Side-chain edits in a minibinder against a bacterial nucleoside deaminase

Target, a bacterial nucleoside deaminase: MADRMNMILDLAQLNVKYQTGGPFAAGVFERSTHTLISAGVNLVTSTRASIAHAEIVAITLAQQTVGHHDLGADDRWQYELVTSTAPCAMCLGAIPWSGIRAVVCGARDEDARAIGFDEGDKPVNWIDTLQGRGISVTQDIGRKQAAQILEEYAKAGGIIYNGRQGTQQENDHGHYPSDTKTR

Starting minibinder: MRRRRRDDDDDLEDLLRNFLRFFLAASRSDFSDDDSDDDDDEEEQLQKLKNFFKFLEKFREFFKKYRR

Structure prediction before any mutation:
């Protein structure tokens, strides 16, 4: 059960080690066979694409591999998204369109926020929202290890890629500390 | 145990190739020769591509561990 998350956590560490992006990884697995269909890592700075979050990359590649924009189109197969950290608001918004039937998370929102990543404006009840659409959510799978990867990235001075922070004008590099308004 | 359409090593190589294609398409890297100020930018993008190749090679190594 944790073996799939362990693979994803290794990918997140590799992404940091080889400086290809932030400390996030995801994979799409077929639920009955545990077969890896696709992987994604954060490639925002590597590809200069703000939407290149691990979940978006993994979903995109899974759909291209399967040959359909809806991973739920063929009832013989059910796909799950295993992601190193709970999805940010952008990635959360992508999941209902993807055909993903289950989401498995490692680190929580507060773990990412503790090192300066803004998860965006998510509904407080985002898990209930997904479950209401028939998408199961499992949290805290390998959470300690997932949070350690986030902490190691911050300790190494890794770049933080956040959405626009409001009226403060801190421009130029796209690297900003956490908004001091968050508690 | 039944095999899929191809063996597992072929599936891994397809996954890695698709990952690389995504990287190239998303970056929109054009490696054409160009004497503009963009030359420094192209060298940075080439280094990122080299780093991604190293990442993919290690991913292949880790995937084999999960197959055993």
């Amino acid at each position: 059960m944790a073996d799939r998350m362990n693979m994803i956590l290794d990918l997140a560490q590799l992404n940091v080690k080889y400086q290809t992006g932030g400390p996030f990884a995801a994979g799409v697995f077929e639920r009955s066979t545990h077969t890896l269909i696709s992987a994604g890592v954060n490639l925002v700075t590597s590809t200069r694409a703000s939407i290149a979050h691990a979940e978006i990359v993994a979903i995109t590649l899974a759909q291209q591999t399967v040959g359909h924009h809806d991973l739920g189109a063929d009832d013989r197969w059910q796909y799950e998204l295993v992601t190193s950290t709970a999805p940010c608001a952008m990635c959360l918004g992508a999941i209902p369109w993807s055909g993903i039937r289950a989401v498995v998370c490692g680190a929580r929102d507060e773990d990412a926020r503790a090192i300066g990543f803004d998860e965006g404006d998510k509904p407080v009840n985002w898990i209930d929202t997904l479950q209401g659409r028939g998408i199961s959510v499992t949290q805290d799978i390998g959470r300690k290890q997932a949070a350690q990867i986030l902490e190691e990235y911050a300790k190494a001075g890794g770049i933080i890629y956040n959405g626009r922070q409001g009226t403060q004008q801190e421009n130029d590099h796209g690297h900003y500390p956490s908004d001091t308004k968050t508690r | 145990m039944r095999r899929r359409r191809r063996d597992d090593d072929d599936d891994l190589e397809d996954l890695l190739r698709n990952f690389l294609r995504f990287f190239l398409a998303a970056s929109r890297s054009d490696f054409s020769d160009d004497d503009s100020d963009d030359d420094d930018d192209e060298e940075e993008q080439l280094q990122k591509l080299k780093n991604f190749f190293k990442f993919l090679e290690k991913f292949r190594e880790f995937f084999k561990k999960y197959r055993r």

All structures and binding changes described here were computed predictions, not measurements.

Trial 1. The binder received F to V at position 23, N to Q at position 51, F to L at position 63 and Y to L at position 66, and predicted binding was far weaker. Binder F23 had rested on target L43, S46 and T47, F63 on target M7 and L36, and Y66 on target M7, with a hydrogen bond to D10. The variant could not be placed reliably. Shrinking three aromatic side chains probably removed useful packing, though no single edit could be blamed. The starting design remained the current lead.

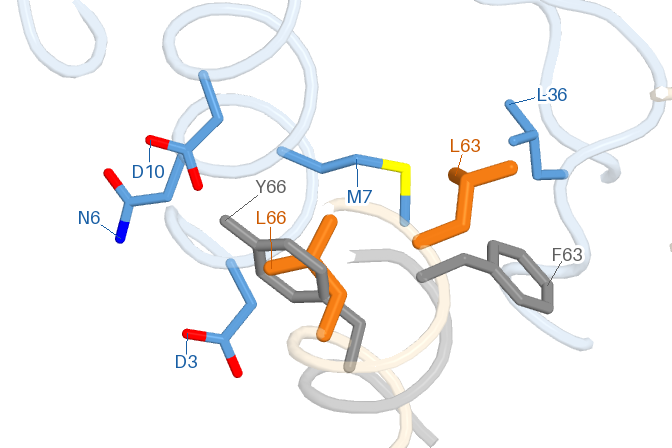
Y to L at position 66 and F to L at position 63, overlaid on the earlier pose, with old side chains gray, new ones orange and target D3, N6, M7, D10 and L36 blue. In every panel, a dashed line is a polar contact in that particular model; only those that persist from model to model count as bonds in the text.

Trial 2. A single edit, F to L at position 62, raised predicted affinity. In the binder's second helix, F62 had lain against target D10 alone, whereas leucine also reached L11 and L14 on the same target helix. Binder Y66 gained packing against target D10. The smaller side chain may have let the two helices settle together more comfortably. This variant became the current lead.

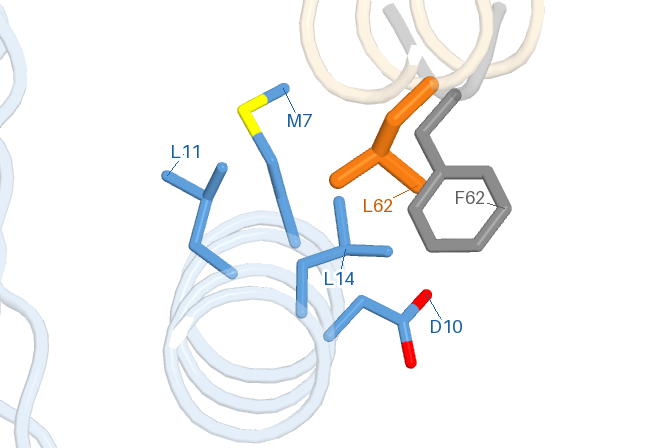
F to L at position 62, beside target M7, D10, L11 and L14.

Trial 3. With R to F at position 3, computed binding was essentially unchanged. Neither side chain at this binder loop position made a lasting contact with the target, which probably explained the indifference to such different chemistry. A hydrogen bond appeared between binder N18 and target T65 without evident benefit, and the edit was not kept.

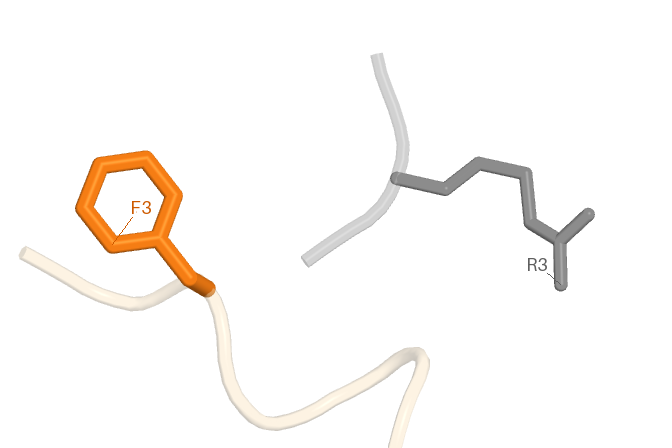
R to F at position 3, with the earlier binder overlaid on the new pose and no target residue near enough to draw.

Trial 4. Combining F to L at position 19, F to L at position 23, F to Y at position 52 and Y to W at position 66 made the design far less likely to bind, by the model. Binder F19 had covered target A39, G40, V57 and L61, while F23 met target S46 and T47, F52 target T20 and L43, and Y66 target N6, M7 and D10. No dependable complex emerged, so the damage could not be localized. The current lead stood.

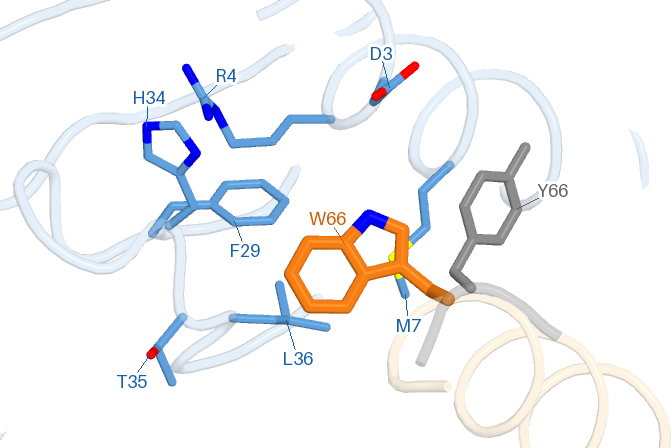
Y to W at position 66, with target D3, R4, M7, F29, H34, T35 and L36.

Trial 5. After F to H at position 19, F to Y at position 55 and K to D at position 58, predicted affinity was lower. Binder H19 kept target A39 and G40 but lost V57 and L61, and binder Y55 exchanged target N15 for Y18. Binder D58 added a salt bridge to target K17 and a hydrogen bond to Y18. More polar rings at positions 19 and 55, both facing largely nonpolar surface, may have outweighed those gains. The variant was set aside.

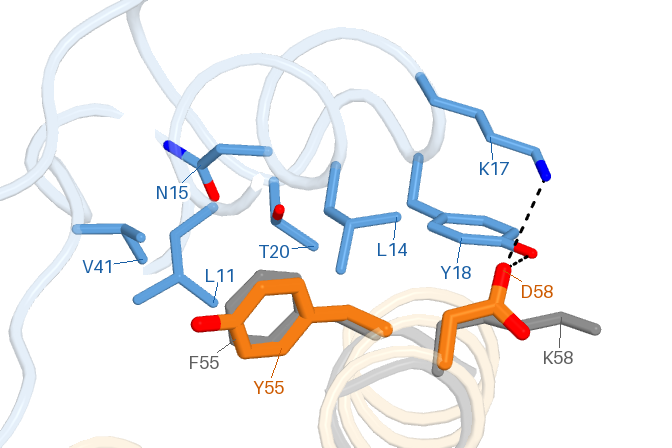
F to Y at position 55 and K to D at position 58, near target L14, N15, K17, Y18 and V41.

Trial 6. The edits were N to T at position 51, K to R at position 58 and L to I at position 62, and computed binding went down sharply. Binder N51 had only grazed the target, K58 had lain along target L14 and Y18, and L62 had met target D10, L11 and L14. The new contacts were too uncertain to interpret. Threonine and isoleucine branch next to the backbone and might have unsettled the second helix. The current lead was retained.

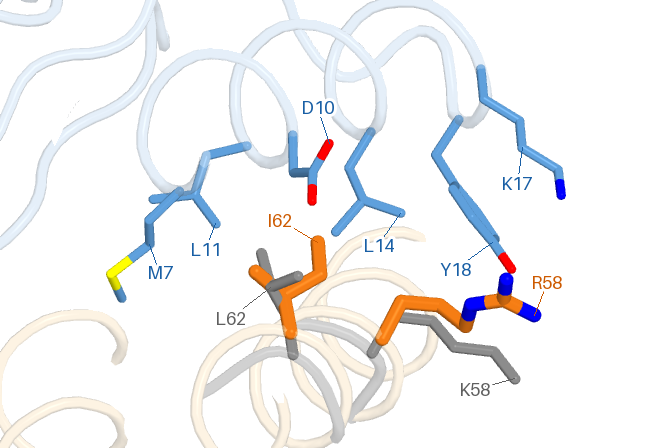
L to I at position 62 and K to R at position 58, with target D10, L11, L14, K17 and Y18.

Trial 7. Together, F to L at position 19, S to G at position 27 and F to L at position 59 gave weaker predicted binding. Binder L19 retained only target L61, and L59 kept target L11 but lost A39. Position 27 merely brushed target T47 before and after. Binder F52 also lost target L43. Thinner hydrophobic packing was a plausible cause, but the trial did not separate the edits, and none was kept.

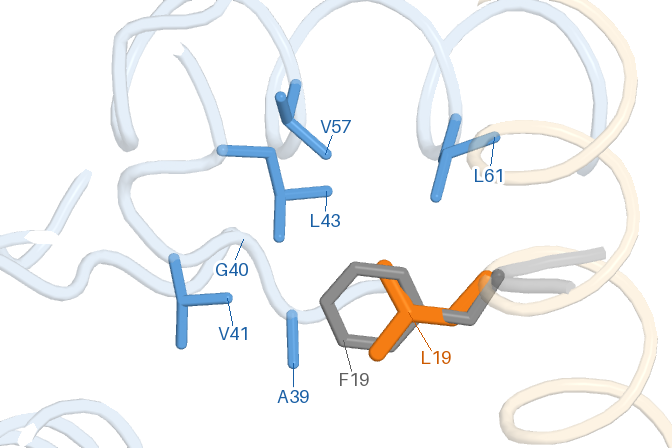
F to L at position 19, among target A39, G40, V41, L43, V57 and L61.

Trial 8. With F to Y at position 23, D to I at position 41 and F to Y at position 59, predicted affinity was much lower. Binder Y23 lost target S46, and uncharged I41 gave up the salt bridge to target R48. Binder Y59 gained a hydrogen bond to the backbone of target A39, while binder F19 lost target A39 and G40. The new bond apparently did not repay the lost packing and charge pairing. The current lead stayed.

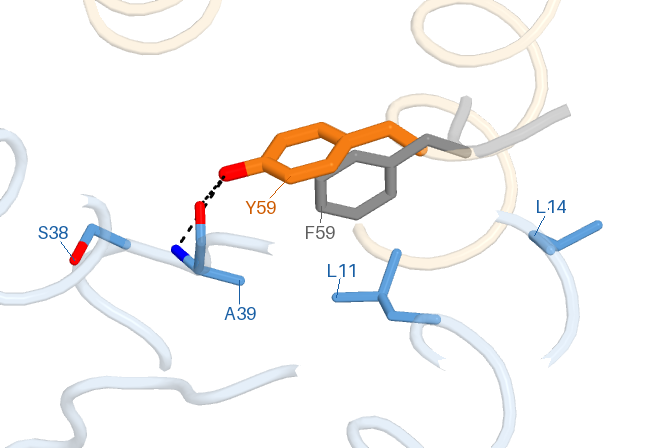
F to Y at position 59, beside target L11, L14, S38 and A39.

Trial 9. Made alone, F to L at position 59 left the design far less likely to bind, by the model. The ring had spanned target L11, on a helix, and A39, on a strand; leucine only skimmed target L11 and L14. Binder F52 also lost target L43, and binder L62 lost target L14. This suggested that the ring's reach was needed to fill the gap and seat the second helix. F59 was retained.

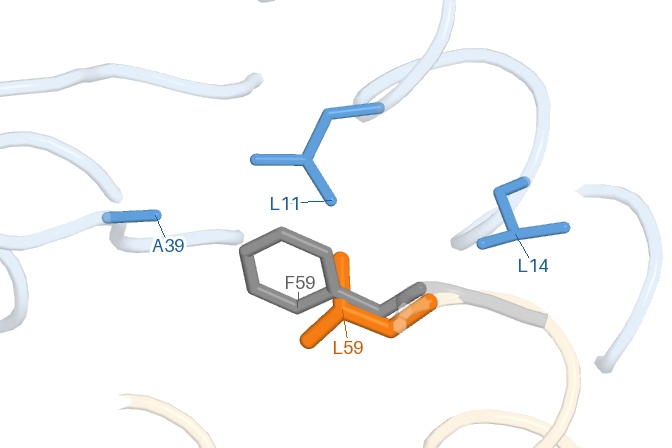
F to L at position 59, with target L11, L14 and A39.

Trial 10. Following L to I at position 15, S to G at position 27 and D to Q at position 41, computed binding went down. Binder I15 held target L36 but lost S38, G27 made no lasting contact, and binder F19 lost target V57 and L61. The salt bridges from binder D41 and E44 to target R48 both disappeared. Poorer packing, lost charge pairing or both could have been responsible, and the edits were dropped.

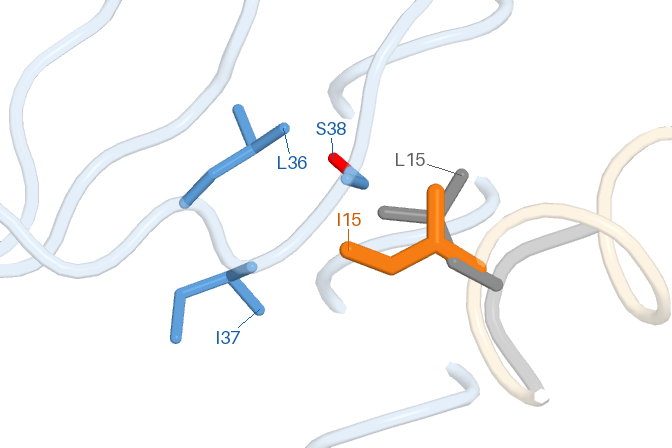
L to I at position 15, against target L36, I37 and S38.

Trial 11. This trial joined F to Y at position 22, F to S at position 23, L to I at position 62 and F to Y at position 63; predicted binding was much weaker. Binder Y22 added target T60, Y63 added target M7, and I62 kept the leucine's partners. Binder S23, however, lost target S46 and T47, and the salt bridges to nearby target R48 vanished. Release of that target loop seemed the likeliest cause. The current lead was unchanged.

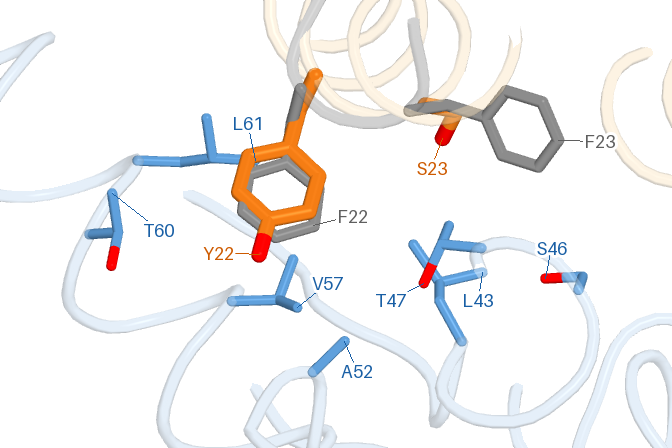
F to Y at position 22 and F to S at position 23, near target L43, S46, T47, V57, T60 and L61.

Trial 12. A variant with F to L at position 23, N to S at position 51 and F to V at position 55 had far lower predicted affinity. Binder F23 had covered target S46 and T47, and F55 had sat against target L14, N15 and V41. The variant found no convincing placement, perhaps because both helices lost bulk at the interface at once. It was not carried forward.

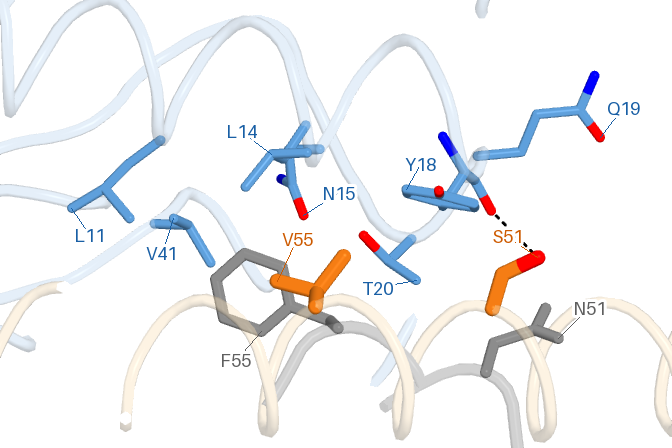
F to V at position 55 and N to S at position 51, with target L14, N15, Y18, Q19, T20 and V41.

Trial 13. The lone edit F to Q at position 23 sent computed binding steeply down. Without the ring on target S46 and T47, the binder's position became uncertain. A flexible, polar amide apparently could not replace a broad, flat surface against this loop. That fitted the earlier losses with valine, leucine and serine here, although the tyrosine variant hinted that a ring alone might not suffice. F23 stayed.

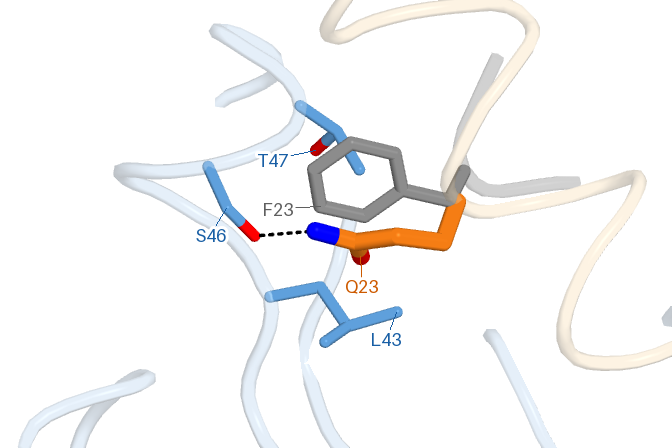
F to Q at position 23, beside target L43, S46 and T47.

Trial 14. The second helix took N to D at position 51, F to A at position 55, F to M at position 59 and L to Y at position 62, and by the model the design was much less likely to bind. Binder F55, F59 and L62 had formed a nonpolar ridge along target L11, L14, A39 and V41. Reshaping it probably spoiled the fit, but no reliable structure showed how. The current lead held.

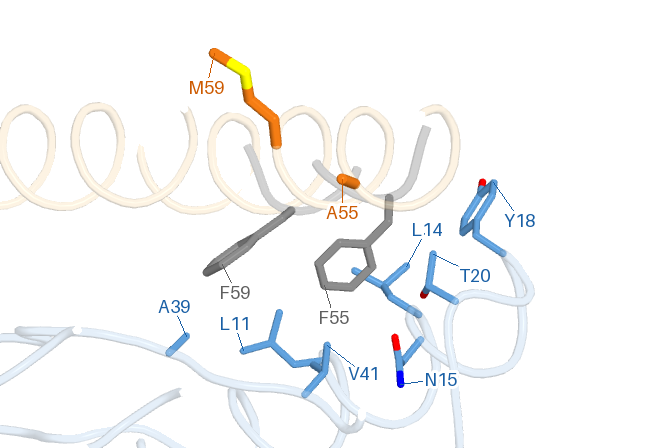
F to A at position 55 and F to M at position 59, overlaid on the earlier pose near target L11, L14, N15, A39 and V41.

Trial 15. With R to K at position 4, F to Y at position 22, F to L at position 55 and K to D at position 58, predicted binding was stronger. Binder position 4 still made no lasting contact, Y22 kept target L43, V57 and L61, and L55 kept target L14 and N15 but lost V41. Binder L62 lost target L11 and L14. As in trial 5, binder D58 formed a salt bridge with target K17 and a hydrogen bond with Y18. Replacing a positive charge with a negative one near that lysine plausibly helped, though it was never tested alone. All four edits entered the current lead.

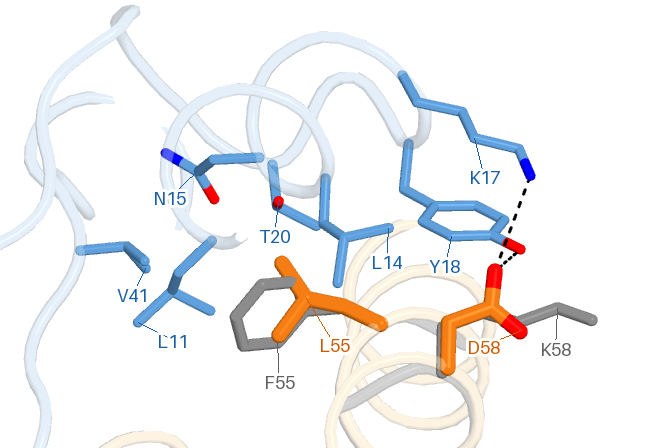
F to L at position 55 and K to D at position 58, among target L14, N15, K17, Y18 and V41.

Trial 16. The set of R to T at position 5, L to K at position 15, Q to D at position 45 and F to S at position 52 lowered predicted affinity greatly. Binder L15 had rested on target L36 and S38, Q45 on target R48, and F52 on target T20 and L43. No trustworthy arrangement was found for the variant. Putting charged or polar groups at the nonpolar positions 15 and 52 was a likely cause. The edits were discarded.

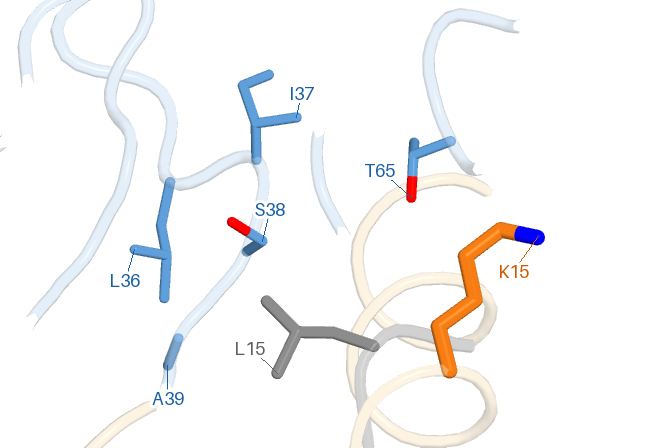
L to K at position 15, with target L36, I37, S38, A39 and T65.

Trial 17. After F to L at position 19, A to V at position 26 and K to Y at position 48, computed binding went up. Binder L19 met target L61, whereas F19 in the current lead had lain on target A39, G40 and V41. Binder V26 stayed on target T47, and Y48 traded a hydrogen bond to the backbone of target T45 for packing on that residue, while keeping S46. Fuller coverage of this loop, and removal of a positive charge near target R48, may have helped, but no edit was isolated. All three were kept.

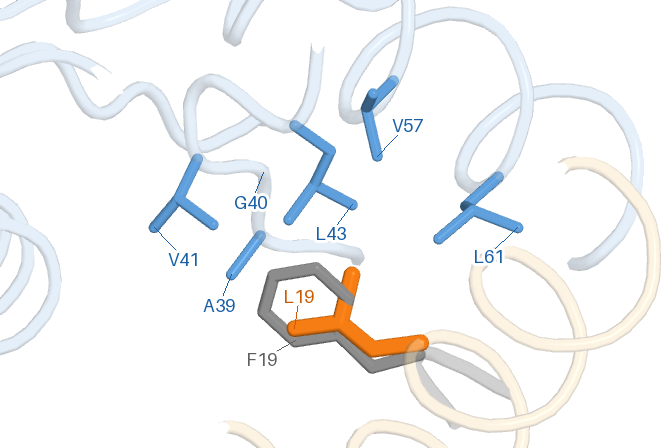
F to L at position 19, near target A39, G40, V41, L43, V57 and L61.

The best design combined the edits of trials 2, 15 and 17, and its predicted binding was far stronger than that of the start, with a confidently modelled interface. Its sequence was: MRRKRRDDDDDLEDLLRNLLRYFLAVSRSDFSDDDSDDDDDEEEQLQYLKNFFKLLEDFRELFKKYRR

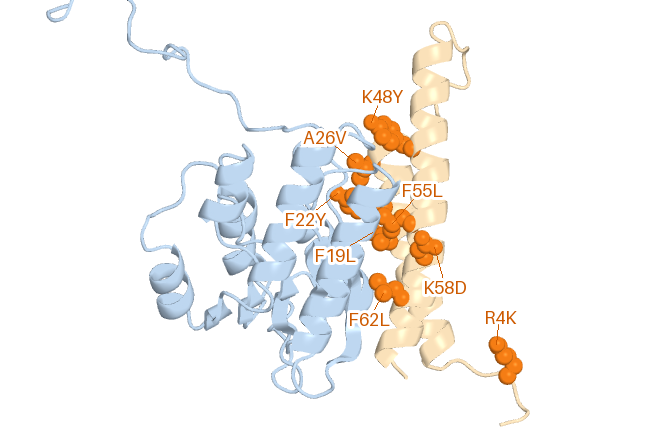
The whole final complex, with the target pale blue, the binder pale orange and side chains that differ from the start as orange spheres.

The predictions favored two helices presenting a largely nonpolar face to this target. The clearest requirements were binder F23, on the target loop at L43, S46 and T47, and binder F59, between target L11 and A39. A single replacement at either greatly weakened predicted binding, and every combination that altered them also lost ground. At position 62, leucine was preferred to phenylalanine. Binder L15, F52, F63 and Y66 supplied further packing and seemed worth keeping, although they were changed only in groups.

The favored charges complemented the target's: binder D41 opposite target R48, and binder D58 opposite target K17 and Y18. Binder L19, Y22, V26, Y48 and L55 suited the best design, but like D58 they were supported only in combination, and L19 and D58 also appeared in losing variants. The predictions disfavored combinations that put polar or charged residues at positions 15, 19 or 52, placed a side chain smaller than leucine at position 55, or removed the acid at position 41. An added hydrogen bond did not rescue variants such as those of trials 5 and 8, which also gave up nonpolar packing.